The target is an MmcQ/YjbR family DNA-binding protein from Bifidobacterium magnum.

Target sequence: MQPHFDTVSNMTTHTATRNGIIEYIGEHYSVDPEYLWKKYPDYAVFRHADNRKWFAIVMTVTAQQLHIAPDSIAGESVDIIDVKCDPDVNAALQGQPGFLPGYHMNHKNWITIMLDGRVPDEQIFELIDTSYDLTRR

Starting nanobody: EVQLVESGGGVVQPGGSLRLSCAASGSIFGNRIMAWYRQAPGKQRELVALILPQYIKVSADSVKGRFTISRVNAKDTVYLQMNSLRPEDTALYYCYMKVYVDGKYLDYWGQGTLVTVSS

Computed backbone of the complex, before any changes:
């Protein structure tokens, strides 16, 4: 499926929400999400068709599960994405708002990004693209 | 053969400014992460700032608000604008490039350019 472009505006512009990421990855990489767990039916895994490696995982979790602000918003849902990340870039991003150690993943090679708007959309998509490249053969 | 060539180091008074440049030359394939590191006498080399190809820039806390990394991708050149320099910024500054290609990382280091901040 070929995207259709407008003249000056970016018709492929996506918001880095759960649905925007699903659309972006489908359009750019022809990868649809896979849902692998009955207990977590909304955990969307994105993997390469050829080598089956994971390059992104979108999840809905609670702030308590992320060990952030557990007092006032402990039960509030937070959308996150895990991506594979260069260890030096990962280390440099830790401490910046919206970046966390890889949730249920190796902390050197994976980073968690909050999808609540505090990280600019274009940065999230750049990290998805990088993860895709890092996980291809 | 890829080479990194730094320039812009020198002696400056506290509060002054310098702009470091680093040009990468040679056949370069793949995504390129570029960064500045520094090493002061008796200390370990530390990251100063890094920049991804398109949008992401990160600076170390010690230089945040004072140093700005930028790049011109068409020239494979990275810059470090250093403002409000302090004596503790005195160090040998190294340009660094990491290239990811065909599942492998390739690391390149410049020779370093000396920055001295003293009255």
């Amino acid at each position: 499926m070929q995207p259709h472009f407008d003249t000056v505006s970016n018709m492929t512009t996506h918001t880095a929400t759960r649905n925007g990421i699903i659309e972006y990855i489908g359009e750019h990489y022809s990868v649809d999400p896979e849902y692998l767990w009955k207990k977590y039916p909304d955990y969307a895994v994105f993997r390469h068709a050829d080598n089956r490696k994971w390059f992104a995982i979108v999840m809905t979790v609670t702030a308590q599960q992320l060990h952030i602000a557990p007092d006032s918003i402990a039960g509030e849902s937070v959308d996150i994405i895990d991506v594979k990340c260069d260890p030096d870039v990962n280390a440099a991003l830790q401490g910046q708002p919206g970046f966390l150690p890889g949730y249920h993943m190796n902390h050197k090679n994976w980073i968690t990004i909050m999808l609540d708007g505090r990280v600019p959309d274009e940065q999230i998509f750049e990290l998805i693209d990088t993860s895709y490249d890092l996980t291809r053969r | 053969e890829v080479q990194l060539v730094e320039s812009g180091g020198g002696v400056v008074q506290p509060g002054g400014s310098l702009r470091l440049s680093c040009a990468a030359s040679g056949s370069i394939f793949g995504n390129r992460i570029m960064a500045w590191y520094r090493q002061a006498p008796g200390k370990q080399r530390e990251l100063v700032a890094l920049i991804l190809p398109q949008y992401i820039k990160v600076s170390a806390d010690s230089v945040k608000g004072r140093f700005t990394i930028s790049r011109v991708n068409a020239k494979d050149t990275v810059y470090l604008q250093m403002n409000s320099l302090r004596p503790e910024d005195t160090a040998l500054y190294y340009c660094y490039m990491k290239v990811y290609v065909d599942g492998k990382y390739l690391d390149y280091w410049g020779q370093g350019t000396l920055v001295t901040v003293s009255s």

All structures and binding outcomes here are computed predictions, untested by experiment.

We begin with Gln54Glu + Ile56Leu in CDR2, numbering the nanobody sequentially, and predicted binding is essentially unchanged. Both positions keep their backbone hydrogen bonds to the target's Glu126. Leu56 lies against target Gln123 and Leu127, as isoleucine does, and also reaches Leu93. That added hydrophobic contact brings no clear net gain, so the starting design remains our template, the best design so far.

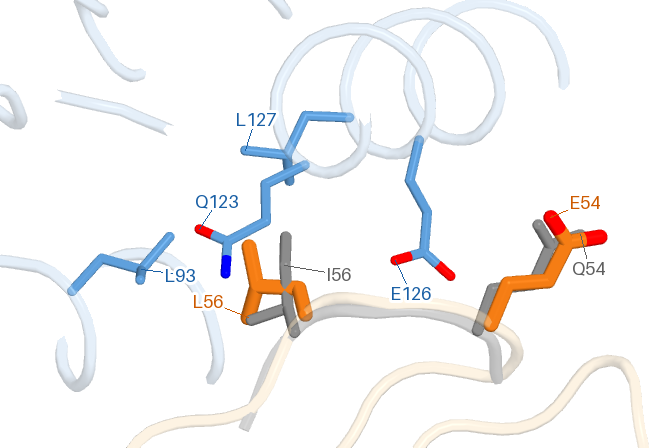
Ile56Leu and Gln54Glu, with old side chains in gray, new ones in orange, and target Leu93, Gln123, Glu126 and Leu127 in blue. In every panel, a dashed line is a polar contact in that particular model; a bond that most other predictions lack is treated as absent in the text.

Next, Leu50Ile + Tyr100Arg + Asp102Tyr is predicted to impair binding severely. In the template, Leu50 touches the target's Val89 and Ala92, while Tyr100, in CDR3, rests on target Asp133 and Leu134 and hydrogen-bonds to the latter's backbone. The variant cannot be placed reliably, so its contacts are unknown. Arginine may be a poor replacement for a ring lying on leucine, but we cannot single it out.

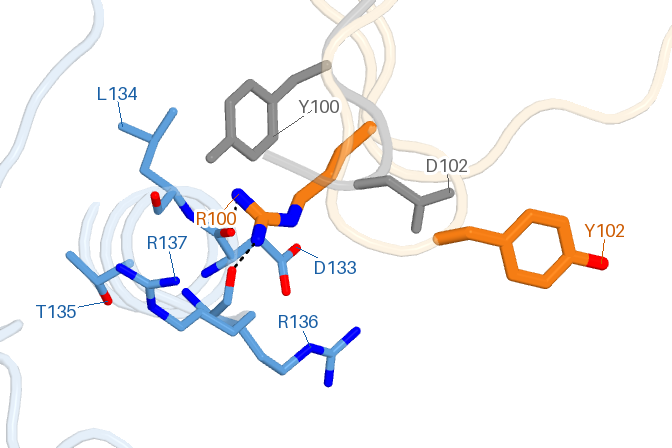
Tyr100Arg and Asp102Tyr beside the target segment from Asp133 to Arg137.

With Asp102Tyr + Gly103Arg, predicted binding stays about level. Tyr102 leans on the target's Arg137, which aspartate only grazes, but Arg103 brings a positive charge near target Lys53. The binder's Tyr100 also trades its hydrogen bond to target Leu134 for one to Asp86. Gains and losses plausibly cancel, and we keep the template.

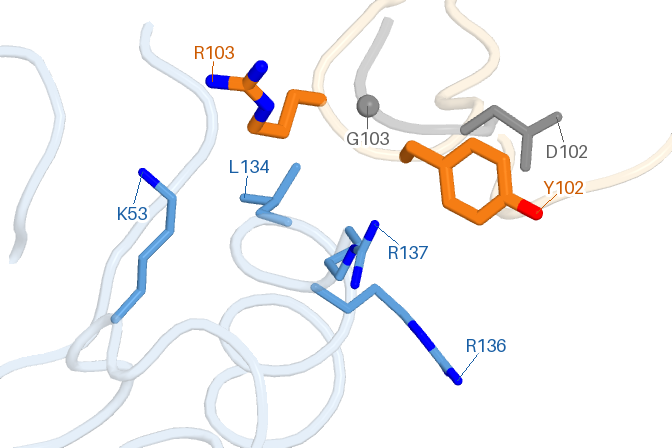
Asp102Tyr and Gly103Arg with target Lys53, Leu134, Arg136 and Arg137.

Ile56Met + Tyr96Pro is predicted to impair binding. Methionine preserves the isoleucine's contacts and adds target Leu93, much as leucine does. The binder's Tyr96 only brushes target Asp88, and proline makes no consistent contact there. Proline also restricts the backbone and could reshape CDR3 from its base. That would fit the loosening of binder Tyr100 and Tyr105 around target Leu134, although neither substitution is tested alone.

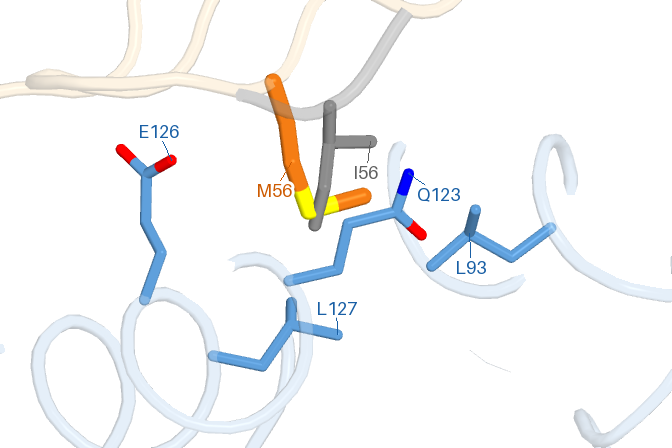
Ile56Met among target Leu93, Gln123, Glu126 and Leu127.

Now take Tyr55Arg + Tyr100Lys, which is predicted to impair binding greatly. Two aromatic rings go at once: Tyr55 from the target's Glu122 and Glu126, and Tyr100 from its Asp133 and Leu134. Positive charges might seem suited to those acidic neighbours, yet no dependable complex emerges. This is the second setback involving a long, positive side chain at binder position 100, which casts suspicion on the lysine.

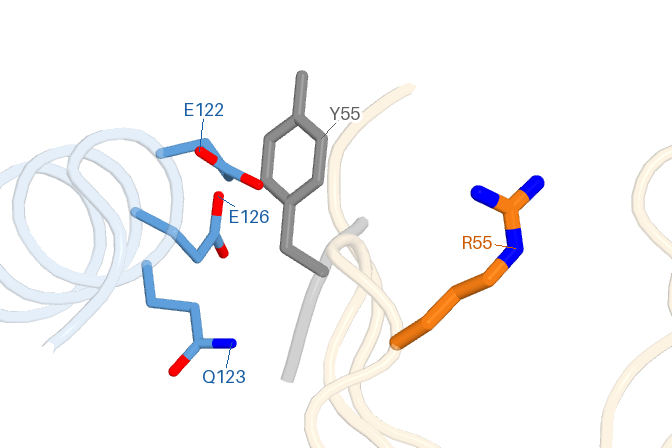
Tyr55Arg next to target Glu122, Gln123 and Glu126.

The variant Asn31Arg + Lys98Tyr is predicted to impair binding. In CDR1, Arg31 replaces a hydrogen bond to target Asp133 with a salt bridge and reaches target Tyr29 and Asp129. Tyr98, however, gives up the lysine's salt bridges to target Asp86 and Asp88 and settles by Leu134 and Arg137. The nanobody shifts, pulling its Ile33 and Leu52 off target Val89. A reasonable inference is that Lys98 holds it in register, though Arg31 could also drive the move.

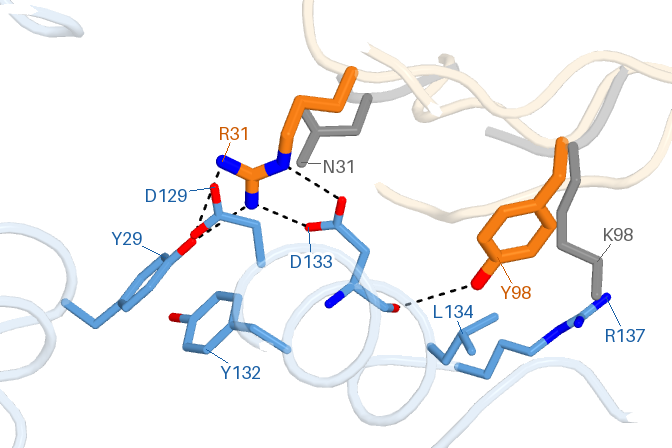
Lys98Tyr and Asn31Arg, with the old binder overlaid on the new pose, near target Tyr29, Asp129, Asp133, Leu134 and Arg137.

For Pro53Gln + Tyr55Arg + Val58Phe, the prediction is little change in binding. Proline hardly meets the target's Glu126, whereas Gln53 presses against it and forms a backbone hydrogen bond. Arg55 retains the tyrosine's partners and adds target Gln123, while Phe58 keeps target Ala92 but loses Leu93. The template stays. Arginine is tolerated at 55 in this setting, which points further toward Lys100 as the earlier problem.

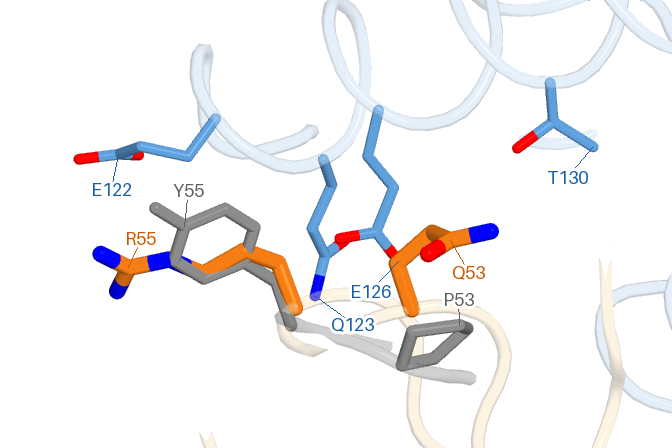
Tyr55Arg and Pro53Gln alongside target Glu122, Gln123, Glu126 and Thr130.

Ile33Val + Ile56Leu + Tyr100His is predicted to improve binding. Leu56 again extends to the target's Leu93. The smaller Val33 keeps target Val89 but releases Asp86, and His100 stays on target Leu134 without the tyrosine's hydrogen bond or its contact with Asp133. Elsewhere, hydrogen bonds form from binder Lys64 to target Gln96 and from binder Tyr96 to target Asp88, and binder Tyr105 meets target Pro87. Smaller side chains may let the surfaces settle together, but the credit belongs to the set. This variant becomes the template.

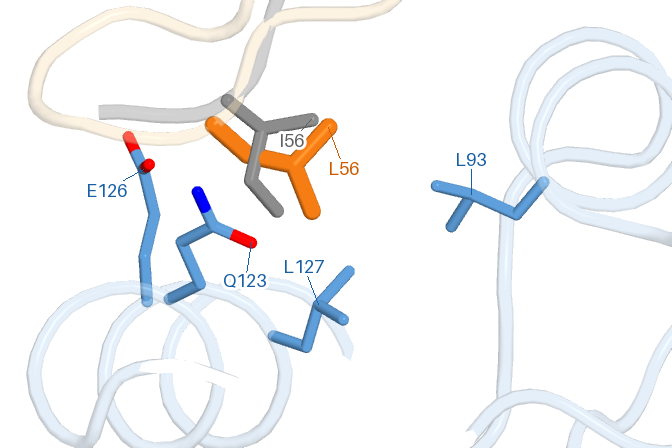
Ile56Leu with the target's Leu93, Gln123, Glu126 and Leu127.

On that template, Leu52Tyr + Leu56Gly is predicted to impair binding sharply. Leu52 normally sits against target Val89 and Glu126, and Leu56 covers target Leu93, Gln123 and Leu127. With no trustworthy model of the variant bound, we can only infer a cause: tyrosine may crowd the first site, while glycine leaves the second uncovered and makes the loop more flexible.

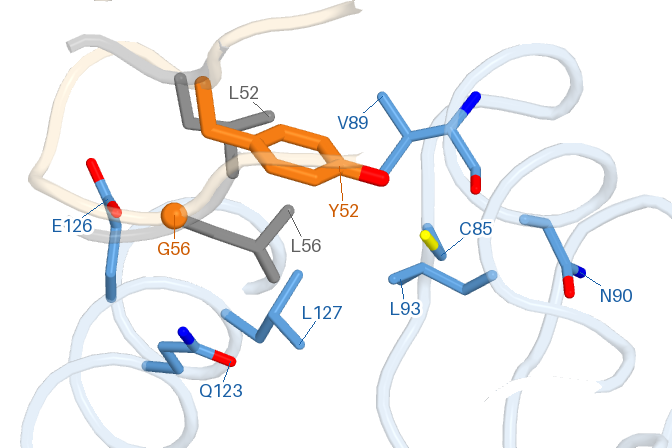
Leu52Tyr and Leu56Gly, overlaid on the template's pose, with target Val89, Leu93, Gln123, Glu126 and Leu127.

Then comes Gln54Arg + Tyr55Ser + Leu56Tyr, also predicted to impair binding heavily. All three template residues hydrogen-bond through their backbones to target Glu126, and the variant finds no convincing position on the target. Serine removes a ring that rests on target Glu122 and Glu126, and tyrosine may be too bulky for the leucine's place beside target Leu93 and Leu127.

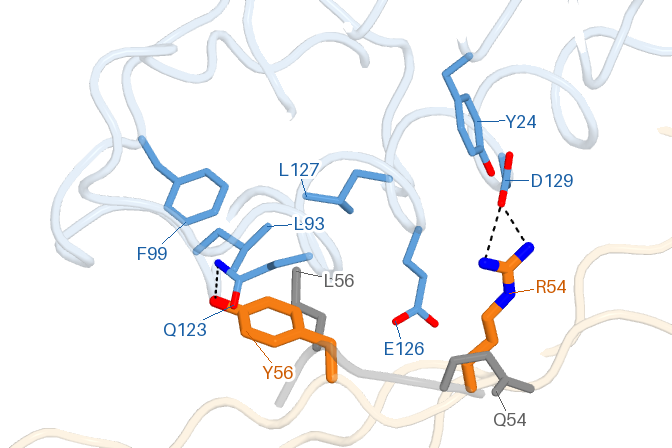
Leu56Tyr and Gln54Arg amid target residues including Leu93, Phe99, Gln123, Glu126 and Leu127.

Together, Tyr55Asn + Leu56Trp + Tyr105Glu are predicted to impair binding drastically. The bound arrangement is again uncertain. Tryptophan may overfill the site that leucine occupies. Meanwhile, Tyr105 lies on the target's Asp86, Pro87 and Leu134 in the template, so glutamate would both remove that aromatic surface and put one acid near another.

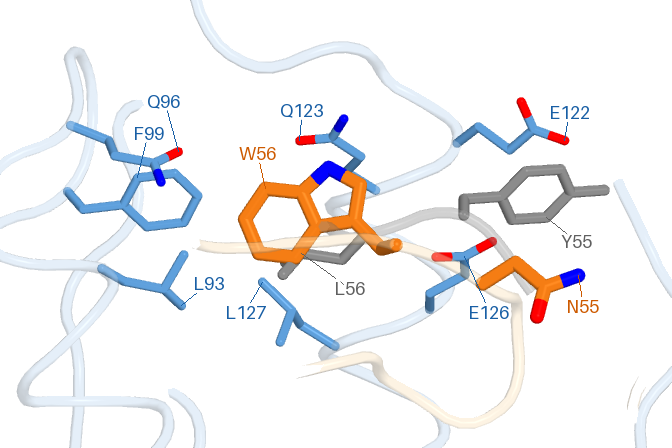
Leu56Trp and Tyr55Asn with target Leu93, Phe99, Glu122, Gln123, Glu126 and Leu127.

Now take Leu50Ile + Pro53Leu, which is predicted to improve binding. Ile50 keeps target Val89 and adds Asp88. Leu53 fits against target Glu126 and Thr130 and gains a backbone hydrogen bond to Glu126, plausibly because it has the amide hydrogen that proline lacks. The neighbouring binder Leu52 leaves target Val89 and picks up Leu127 and Thr130. Gln53 makes the same bond in a variant with no net gain, so the nonpolar contacts may matter too. Both substitutions enter the template.

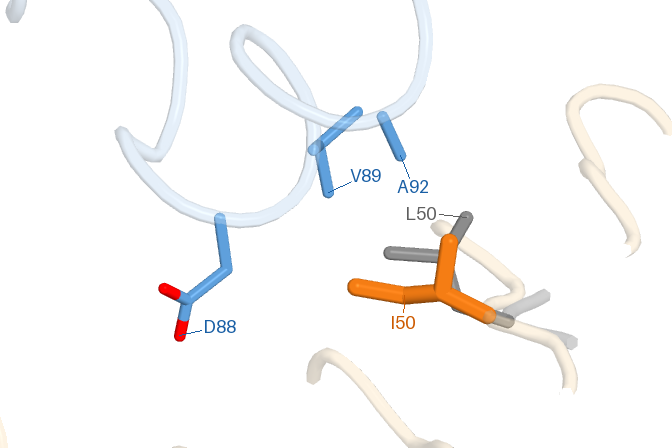
Leu50Ile beside target Asp88, Val89 and Ala92.

Leu53Val + Tyr55Met + Val58Leu leaves predicted binding much the same. Val53 holds the backbone bond to target Glu126 but no longer reaches Thr130. Met55 reproduces the tyrosine's contacts, and Leu58 keeps target Leu93 while exchanging Ala92 for Gln96. These positions seem to allow some variety when the backbone bonds survive. None of the three substitutions is carried forward.

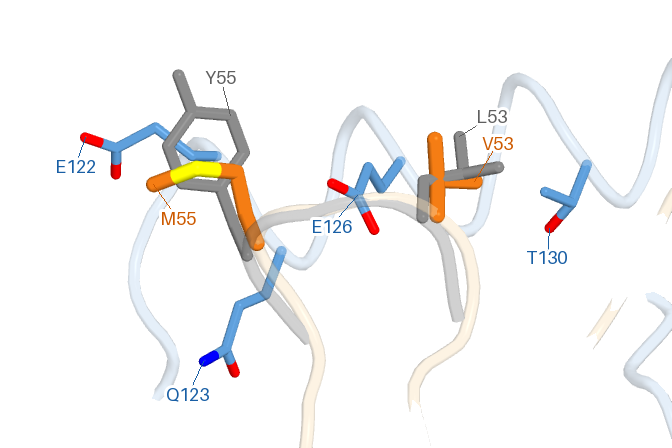
Tyr55Met and Leu53Val near target Glu122, Gln123, Glu126 and Thr130.

Introducing Leu56Lys + Tyr105Asp is predicted to impair binding severely. There is no reliable complex to inspect, but the template suggests two difficulties. Lysine would bring a charge to the target's hydrophobic Leu93 and Leu127, where shedding water is costly. Aspartate would replace a ring against target Asp86 with a like charge, echoing the glutamate tried there.

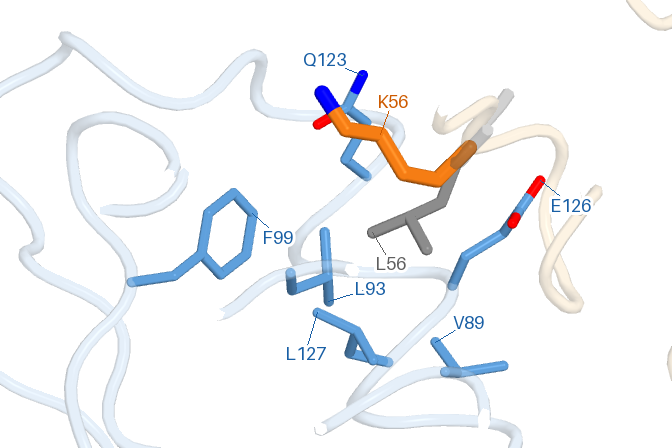
Leu56Lys, overlaid on the template's pose, among target Val89, Leu93, Phe99, Gln123, Glu126 and Leu127.

The pair Asn31Leu + Gln54Glu is predicted to improve binding. Asn31 only skims the target's Thr130, Asp133 and Leu134 in the template, whereas leucine rests on Thr130 and Leu134. Glu54 keeps the same backbone bond to target Glu126. The binder's His100 gains a hydrogen bond to target Asp86, and its Tyr105 loses target Pro87. The new hydrophobic contact at 31 is the likelier explanation, though it is not isolated. We adopt both substitutions.

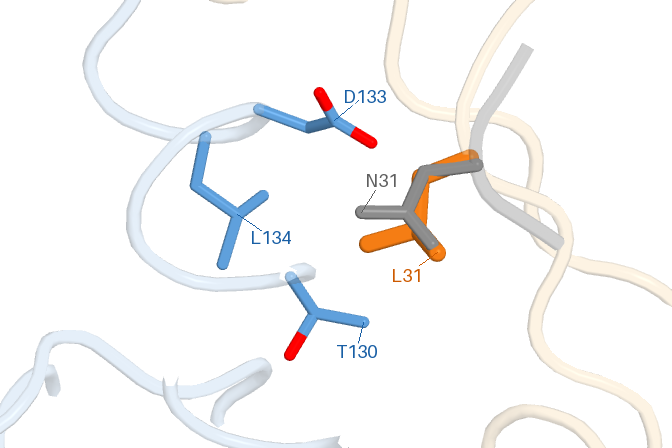
Asn31Leu with target Thr130, Asp133 and Leu134.

That template is the best design overall. It carries Asn31Leu + Ile33Val + Leu50Ile + Pro53Leu + Gln54Glu + Ile56Leu + Tyr100His, a combination predicted to improve binding greatly over the start, with a confidently modelled interface.

Final sequence: EVQLVESGGGVVQPGGSLRLSCAASGSIFGLRVMAWYRQAPGKQRELVAIILLEYLKVSADSVKGRFTISRVNAKDTVYLQMNSLRPEDTALYYCYMKVHVDGKYLDYWGQGTLVTVSS

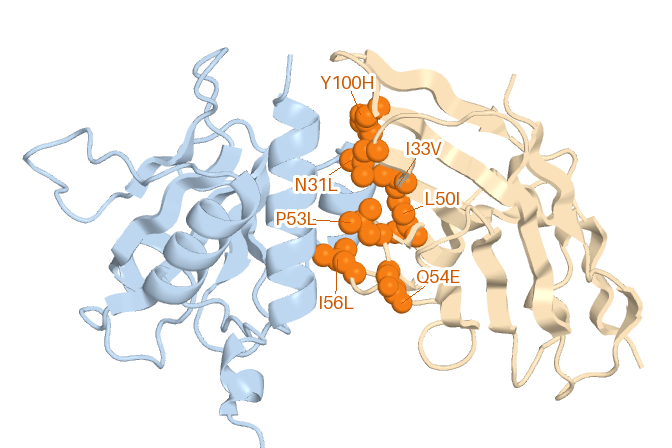
The whole final complex, with the target in pale blue, the binder in pale orange, and side chains that differ from the start as orange spheres.

So what does this target want? The predictions favor a CDR2 whose backbone, from 53 through 56, hydrogen-bonds to target Glu126, with medium-sized aliphatic side chains covering the nearby helices. Binder Leu56 spans target Leu93 and Leu127, and binder Leu52 and Leu53 reach target Thr130. Around them, binder Val33 and Ile50 cover target Val89, binder Val58 meets target Ala92 and Leu93, and binder Leu31 extends the patch to target Leu134. Position 55 appears more permissive, accepting tyrosine, methionine or arginine.

In CDR3, the predictions favor lysine at 98 to pair with target Asp86 and Asp88, and a ring such as histidine at 100 between target Asp86 and Leu134. Binder Asp102 adds a salt bridge to target Arg137.

The things to avoid are less certain, because each comes with other substitutions. Weaker predicted binding accompanies glycine, lysine or a large aromatic at binder position 56, tyrosine at 52, a short polar residue at 55, proline at 96, loss of Lys98, arginine or lysine at 100, and an acid at 105.